# Antibody edits against a VRR-NUC domain-containing protein

The target is a VRR-NUC domain-containing protein: MKERDIEVLLRDGVKQLGGKAYKWTSPGNAGVPDRIVILPGGRIVFVELKQECGRLTRLQKVQQEQLTRLKVPVATLYGIADVRKFLDWAKEHSTYDLQSTSVPKVLH

The starting antibody Fv, numbered sequentially along each chain: VH: EVQLVQSGAEVKKPGESLKISCKGSGYTFTDYSIGWVRQMPGKGLEWMGLIYLTDSDIEYSPSFQGQVTISADKSITTAYLQWSSLKASDTAMYYCARGDSELDGAYDSWGQGTLVTVSS VL: DIVMTQTPLSSPVTLGQPASISCRSSQSLVFNEDSYALSWLQQRPGQPPRLLIYEASKRFSGVPDRFSGSGAGTDFTLKISRVEAEDVGVYYCMQVYQDPLTFGGGTKVEIK

Here is the predicted structure of the unmutated complex.
């Protein structure tokens, strides 16, 4: 199973739920998770995709530990099976009765 | 207070097995990594390997791969370094150290060291 | 493996005078924008190592401000502005960028 097939499964599966699965980078910040998954209802999960026998690099581990200490949801998905489990979880955690965010807005 | 307390000094003969310990306290043990560092008498520091306690992944220095086993027991917040068959050249001071992702993985706390002497 | 080259091997210093220790890595240690996965350790005689500087330039808690780290990319420097008697020991740079982690060969600081 190629890494691209895993990427397409995640992206398309999240899209079918009404969410977005963006590939992202942070220039100058090595090892950040390579995906941001945004689900209906505003839940955001950072995701690292790996082939089934893949391993996190040291910098990926450090970044994920730092995010976890901030209580940010982070998932590492190994192969097709993990992506399917993630999509099942995402379906259960998407909401379609949307509420306004509590993030401050610019006022004029 | 963060502490790493290592097991006591060992005097062994070549061919004997040994397991030394490093007990962490004062912090959430599973949020960090524990590395092992060798210092031969009068020499510098050598990284032997580590265990990432967040996911139980283990990395060895190529120089120590197959020579030692790194493990941990999360229920008693203890990391281990062990040999199945000691050699005289294993005579050294052995340190454990905690890797802290808040400091970009720097080793911010060190054990007191365990002196291992292997002689016939 | 990342090779860490440390100079000098020995730095005899007059009490109250500055000391400067250099460390070069065989590749860039850039981690987070302006941070480098480079640590400086102090080992006093008969003691375990202790962390002085992390991220190349950040002083660890409890470390006196006479210790400072600088550098970028592959070239790093530890400075002691005024050496005190308790600063005698061996200093190591250590890259924490990738496994296997590696140390410099050490620099012995001593009072002459």
């Amino acid at each position: 199973m190629k890494e691209r097939d895993i990427e397409v499964l995640l992206r398309d599966g999240v899209k079918q739920l009404g969410g977005k699965a963006y590939k992202w980078t942070s220039p100058g910040n090595a090892g950040v998770p390579d995906r941001i998954v945004i689900l209906p209802g505003g839940r955001i999960v950072f995701v690292e995709l790996k082939q089934e026998c893949g391993r996190l690099t040291r910098l990926q581990k450090v970044q994920q530990e730092q995010l976890t200490r901030l209580k940010v949801p982070v998932a590492t998905l190994y192969g097709i099976a993990d992506v399917r489990k993630f999509l099942d979880w995402a379906k259960e955690h998407s909401t379609y009765d949307l509420q306004s965010t509590s993030v401050p807005k610019v006022l004029h | 207070e963060v502490q790493l307390v290592q097991s006591g000094a060992e005097v062994k003969k070549p061919g004997e097995s040994l397991k030394i310990s490093c007990k962490g306290s004062g912090y959430t043990f599973t949020d960090y990594s524990i590395g092992w560092v060798r210092q031969m008498p009068g020499k510098g520091l050598e990284w032997m390997g580590l265990i990432y306690l967040t996911d139980s992944d283990i990395e060895y220095s190529p120089s120590f791969q197959g020579q030692v086993t790194i493990s941990a027991d999360k229920s008693i917040t203890t990391a281990y370094l062990q040999w199945s068959s000691l050699k005289a050249s294993d005579t050294a001071m052995y340190y454990c150290a905690r890797g802290d992702s808040e400091l970009d993985g720097a080793y911010d706390s060190w054990g007191q060291g365990t002196l291992v002497t292997v002689s016939s | 493996d990342i090779v860490m080259t440390q100079t000098p091997l020995s730095s005899p210093v007059t009490l109250g005078q500055p000391a400067s220790i250099s460390c070069r890595s065989s590749q860039s240690l850039v981690f987070n924008e302006d941070s480098y996965a480079l640590s400086w350790l102090q080992q006093r005689p008969g003691q375990p190592p202790r962390l002085l500087i992390y991220e190349a330039s950040k002083r660890f808690s409890g470390v006196p401000d006479r210790f400072s780290g600088s550098g970028a990319g592959t070239d790093f420097t530890l400075k002691i502005s005024r050496v005190e008697a308790e600063d005698v020991g061996v200093y190591y740079c250590m890259q924490v960028y990738q496994d296997p982690l590696t140390f410099g060969g050490g620099t012995k600081v001593e009072i002459k």

Every structure and effect described here is a model's prediction, untested by experiment.

## Heavy CDR2 and the light-chain loops

What happens when heavy Y52F in CDR2 is paired with light F31I in CDR1? The mutant shows a predicted loss, so the starting design remains the baseline. Heavy Tyr52 hydrogen-bonds to target Arg58 and rests against Lys61. Light Phe31 shares a backbone hydrogen bond with target Ala30, and also contacts Leu59, Val62 and Gln63 on the target helix. The edits remove a hydroxyl and an aromatic ring, and either could matter. The mutant cannot be placed reliably, and the two effects cannot be separated here.

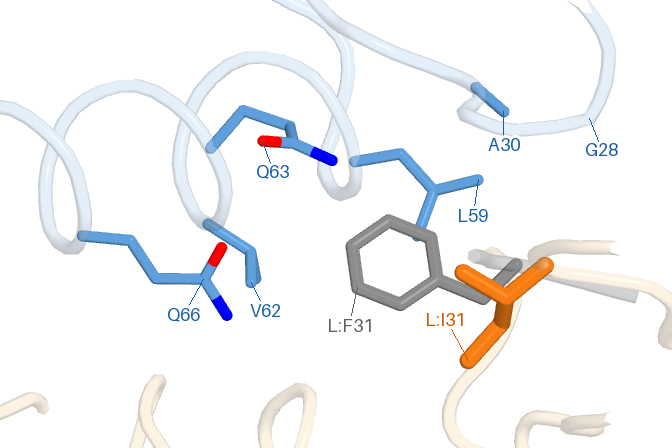
Light F31I near target Ala30, Leu59, Val62 and Gln63, with the old side chain gray, the new one orange and target residues blue. The close-ups each come from a single predicted structure, whose polar contacts are dashed; a bond that most other predictions lack is treated as absent in the text.

How does heavy T54H in CDR2 fare? The modelled interface deteriorates, and the edit is dropped. Heavy Thr54 sits against target Glu65 and hydrogen-bonds to it. A histidine ring may fit poorly in the smaller threonine's place, though the mutant's pose is too uncertain to confirm this.

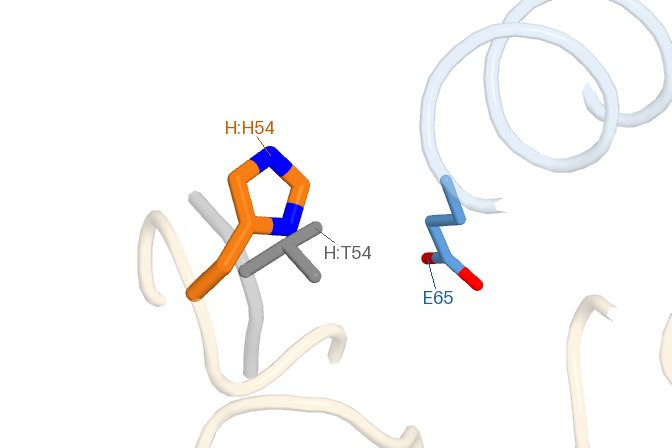
Heavy T54H overlaid on the baseline's pose, beside target Glu65.

What about light V30R in CDR1? The predicted effect is negative, and the baseline stands. Light Val30 has no consistent contact with the target, and the mutant has no dependable pose, so contacts do not explain the result.

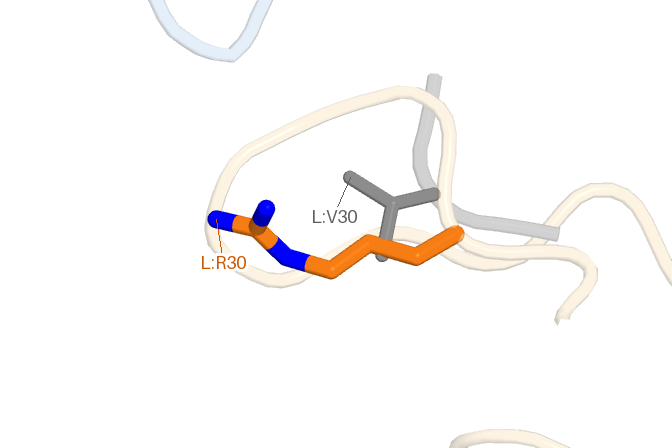
Light V30R, with no target residue close enough to draw.

What do light V96W and Y97D do together in CDR3? They bring a predicted loss, and neither is kept. The backbone of light Val96 hydrogen-bonds to target Arg58, while light Tyr97 lies against target Leu59. Tryptophan might crowd the loop, and aspartate would be a poor partner for leucine, but without a reliable pose or separate edits, both ideas are guesses.

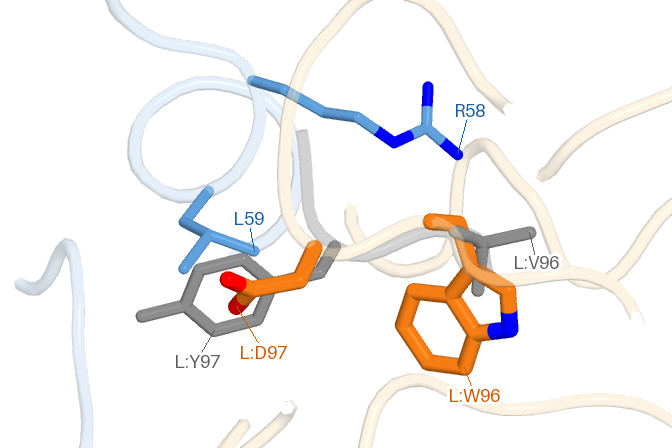
Light V96W and Y97D overlaid on the baseline's pose, with target Arg58 and Leu59.

How does light CDR1 respond to F31L? The predicted effect is roughly neutral, and the baseline keeps phenylalanine. Where the ring covered a broad patch, leucine only grazes target Gly28, Ala30 and Leu59. Heavy Asp104 and light Asn32 lose hydrogen bonds, but new contacts may compensate, including light Asn32 against target Gly28 and heavy Asp31 against target Arg69.

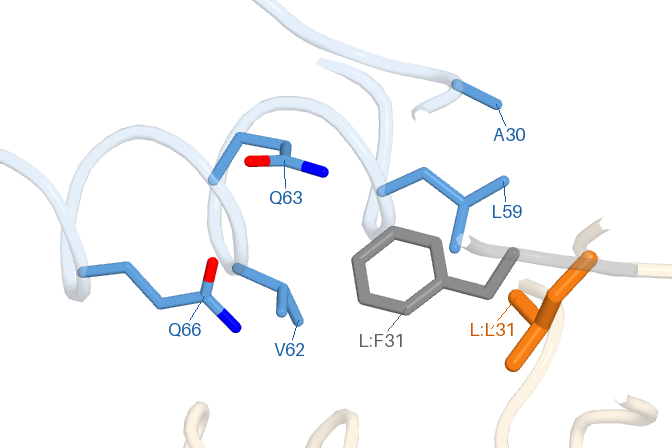
Light F31L with target Ala30, Leu59, Val62 and Gln63.

## Heavy-chain acidic residues and light CDR1

What comes of combining heavy E59R in CDR2 with heavy D104L in CDR3? The modelled interface improves, and both edits enter the baseline. Heavy Glu59 formed a salt bridge with target Arg55. The new arginine lies along that residue and hydrogen-bonds to the backbone of target Leu56, despite the nearby positive charges of target Arg55 and Lys61. Heavy Asp104 hydrogen-bonded to target Gln66, whereas leucine only brushes target Arg58, Val62 and Gln66.

Hydrogen bonds from heavy Tyr52 and light Asn32 also disappear. Arginine's reach may help, or leucine may be easier to shield from water than aspartate, but neither edit can be credited alone.

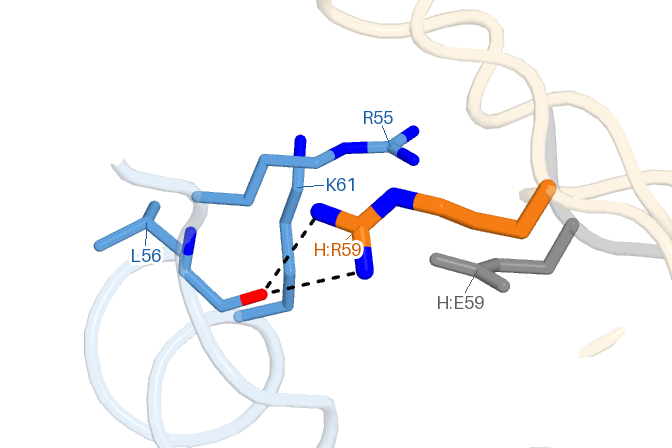
Heavy E59R with target Arg55, Leu56 and Lys61.

What does light V30R do on this baseline? It gives a predicted gain and is carried forward. Valine made no lasting contact, and arginine merely skims target Ala30, which explains little. The same edit had the opposite effect on the starting design, so its value appears to depend on the rest of the antibody.

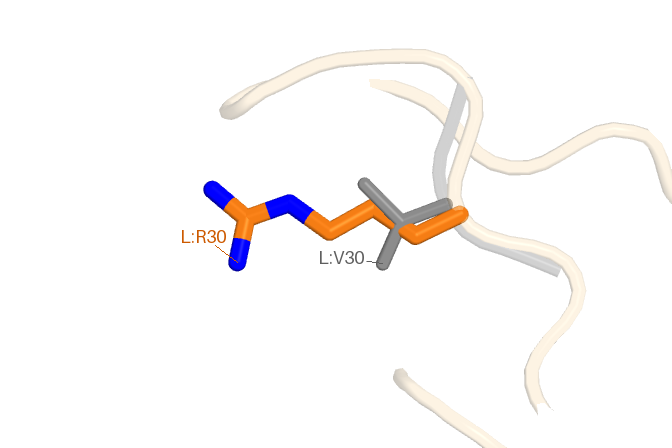
Light V30R, with no target residue within drawing distance.

How does heavy D55R in CDR2 turn out? The result is a predicted loss, so aspartate stays. Its salt bridge to target Lys61 is exchanged for packing and a hydrogen bond with target Tyr78. Heavy Asp31 and Thr54 also lose their hydrogen bonds to target Arg69 and Glu65. The new partner probably cannot make up for what is lost along the helix.

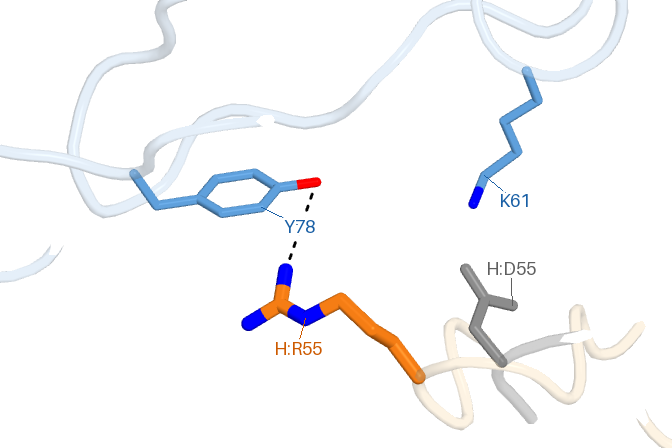
Heavy D55R with target Lys61 and Tyr78.

And heavy D57W, in the same loop? The modelled interface fares about the same, leaving the baseline unchanged. Heavy Asp57 forms salt bridges with target Arg55 and Lys61, while tryptophan leans against target Leu56 and Lys61. Heavy Ile58 and Arg59 lose hydrogen bonds, although the latter also escapes the like charge of target Lys61. Added packing and reduced repulsion may balance the missing polar contacts.

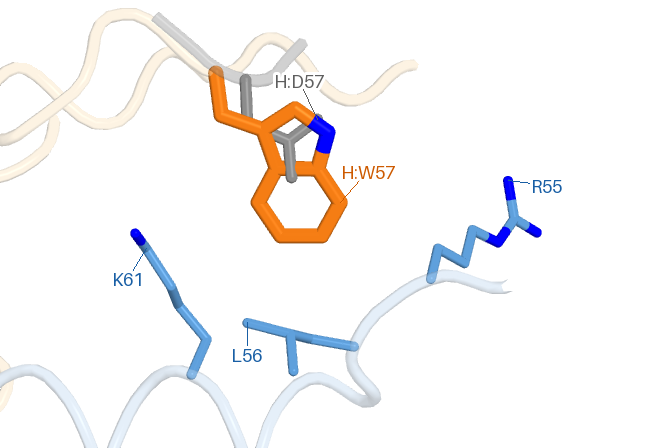
Heavy D57W with target Arg55, Leu56 and Lys61.

What does light F31I do by itself? Its predicted effect is negative, and it is set aside. Isoleucine retains contact with target Leu59 but loses Val62, Gln63 and the backbone hydrogen bond to Ala30. Light Asn32 picks up a hydrogen bond to target Gly28, apparently too little to replace the ring's wider coverage.

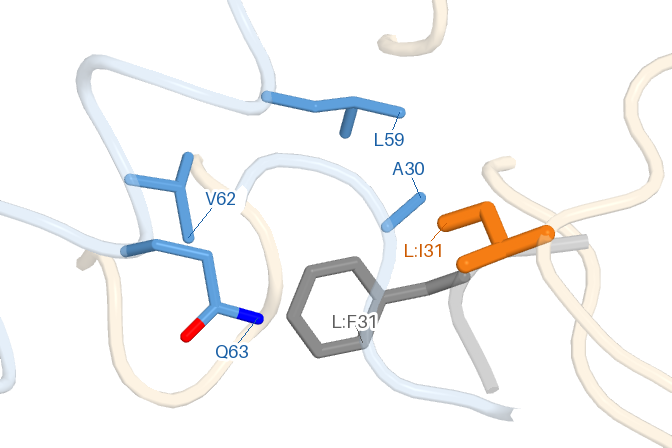
Light F31I with target Ala30, Leu59, Val62 and Gln63.

## Heavy CDR3 and CDR1 along the target helix

What follows from heavy S101Y in CDR3? The predicted effect is positive, and this mutant becomes the baseline. Serine touched target Glu65 and made a backbone hydrogen bond to target Gln66. Tyrosine preserves both and extends across target Lys61 and Val62. Heavy Tyr52 regains its hydrogen bond to target Arg58, and light Asp99 settles against that arginine too. The broader coverage plausibly outweighs losing heavy Thr54's hydrogen bond to target Glu65 and heavy Asp100's salt bridge to target Arg69.

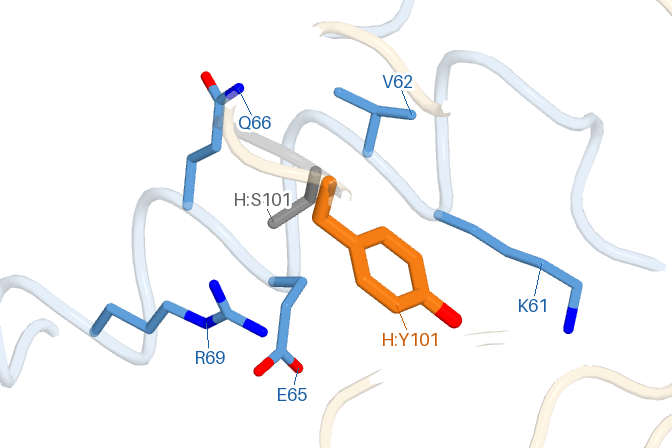
Heavy S101Y with target Lys61, Val62, Glu65 and Gln66.

How about heavy D31Q in CDR1? There is little predicted change, so the baseline keeps aspartate. Glutamine removes a negative charge near target Glu65 and preserves the backbone hydrogen bond to target Arg69. That bond needs no particular side chain, and the repulsion seems to cost little.

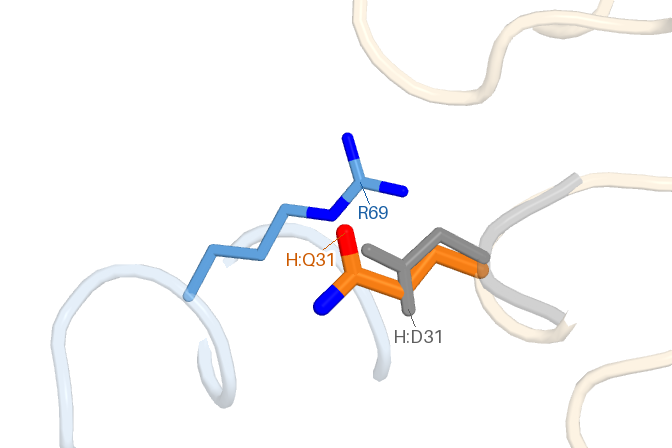
Heavy D31Q beside target Arg69.

## The loops around target Arg58 and Leu59

How does light F31L behave on the current baseline? The modelled interface deteriorates, and phenylalanine stays. Like isoleucine, leucine holds only target Leu59, giving up Val62, Gln63 and the backbone bond to Ala30. Heavy Tyr101 gains contact with target Arg69. Since leucine was tolerated in the starting design, the ring's advantage probably depends on whether surrounding contacts can compensate.

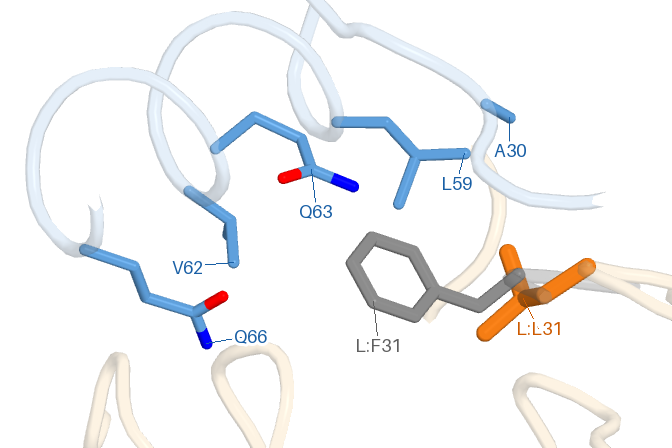
Light F31L among target Ala30, Leu59, Val62, Gln63 and Gln66.

What is the effect of light D99R in CDR3? It causes a large predicted loss and is discarded. Light Asp99 nestles against target Arg58 in a salt bridge. Reversing its charge would replace attraction with repulsion, a likely explanation even though the mutant cannot be positioned with confidence.

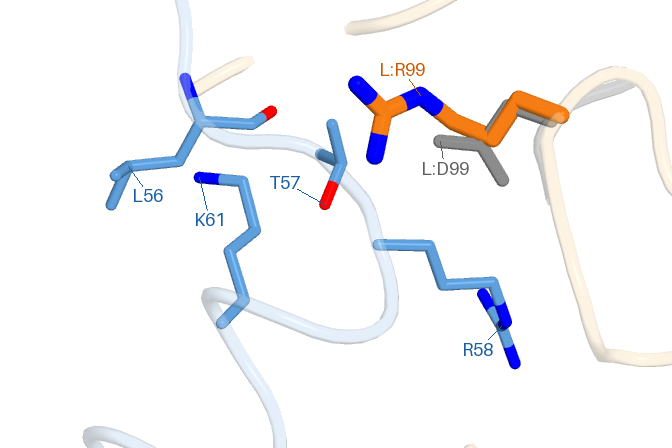
Light D99R overlaid on the baseline's pose, with target Leu56, Thr57, Arg58 and Lys61.

What happens with heavy D57P in CDR2 plus light Y97F in CDR3? The predicted effect is strongly negative, and neither edit is retained. Phenylalanine still meets target Leu59, but proline loses aspartate's salt bridges to target Arg55 and Lys61. Heavy Tyr52 and Ile58 lose hydrogen bonds, while heavy Thr54 gains them. The tryptophan mutant tolerated losing those salt bridges, so proline's rigid backbone or lack of replacement packing may be responsible. The light-chain edit could also contribute.

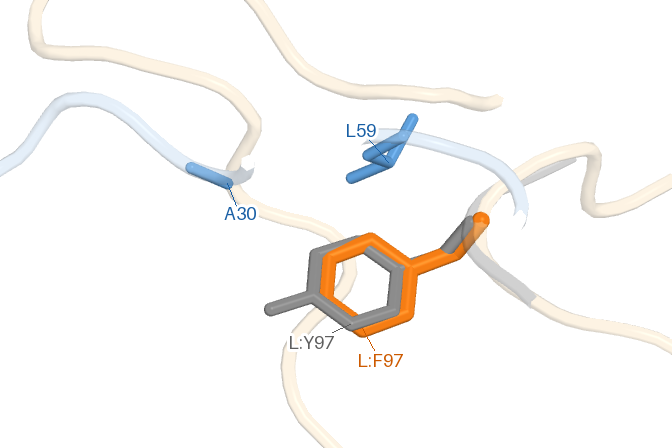
Light Y97F with target Ala30 and Leu59.

## The whole interface

The best design carries heavy E59R, S101Y and D104L together with light V30R. It shows a large predicted gain over the start, and its interface is modelled with moderate confidence.

Its sequence is: VH: EVQLVQSGAEVKKPGESLKISCKGSGYTFTDYSIGWVRQMPGKGLEWMGLIYLTDSDIRYSPSFQGQVTISADKSITTAYLQWSSLKASDTAMYYCARGDYELLGAYDSWGQGTLVTVSS VL: DIVMTQTPLSSPVTLGQPASISCRSSQSLRFNEDSYALSWLQQRPGQPPRLLIYEASKRFSGVPDRFSGSGAGTDFTLKISRVEAEDVGVYYCMQVYQDPLTFGGGTKVEIK

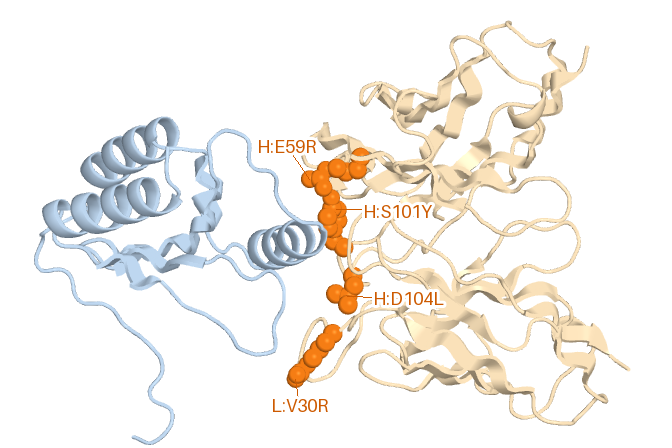
The final complex, with the target pale blue, the antibody pale orange and side chains that differ from the start as orange spheres.

The predictions favor aromatic side chains along the target helix. Heavy Tyr101 covers target Lys61, Val62 and Glu65, while light Phe31 spans target Leu59, Val62 and Gln63. Heavy Tyr52 and light Tyr97 add to this surface, though neither was edited alone.

They also favor acidic partners for the helix's positive charges, above all light Asp99 for target Arg58, and also heavy Asp55 for target Lys61. Heavy position 57 accepts either aspartate's salt bridges or tryptophan's packing. Charge matching has limits: heavy Arg59 and Leu104 are favored as a pair despite replacing acidic residues, and light Arg30 helps only with that pair present.

The edits to avoid, on these predictions, are charge reversals at light 99 and heavy 55, aliphatic replacements for light Phe31 in the improved designs, and histidine at heavy 54. The same goes for pairing light V96W with Y97D, and especially heavy D57P with light Y97F.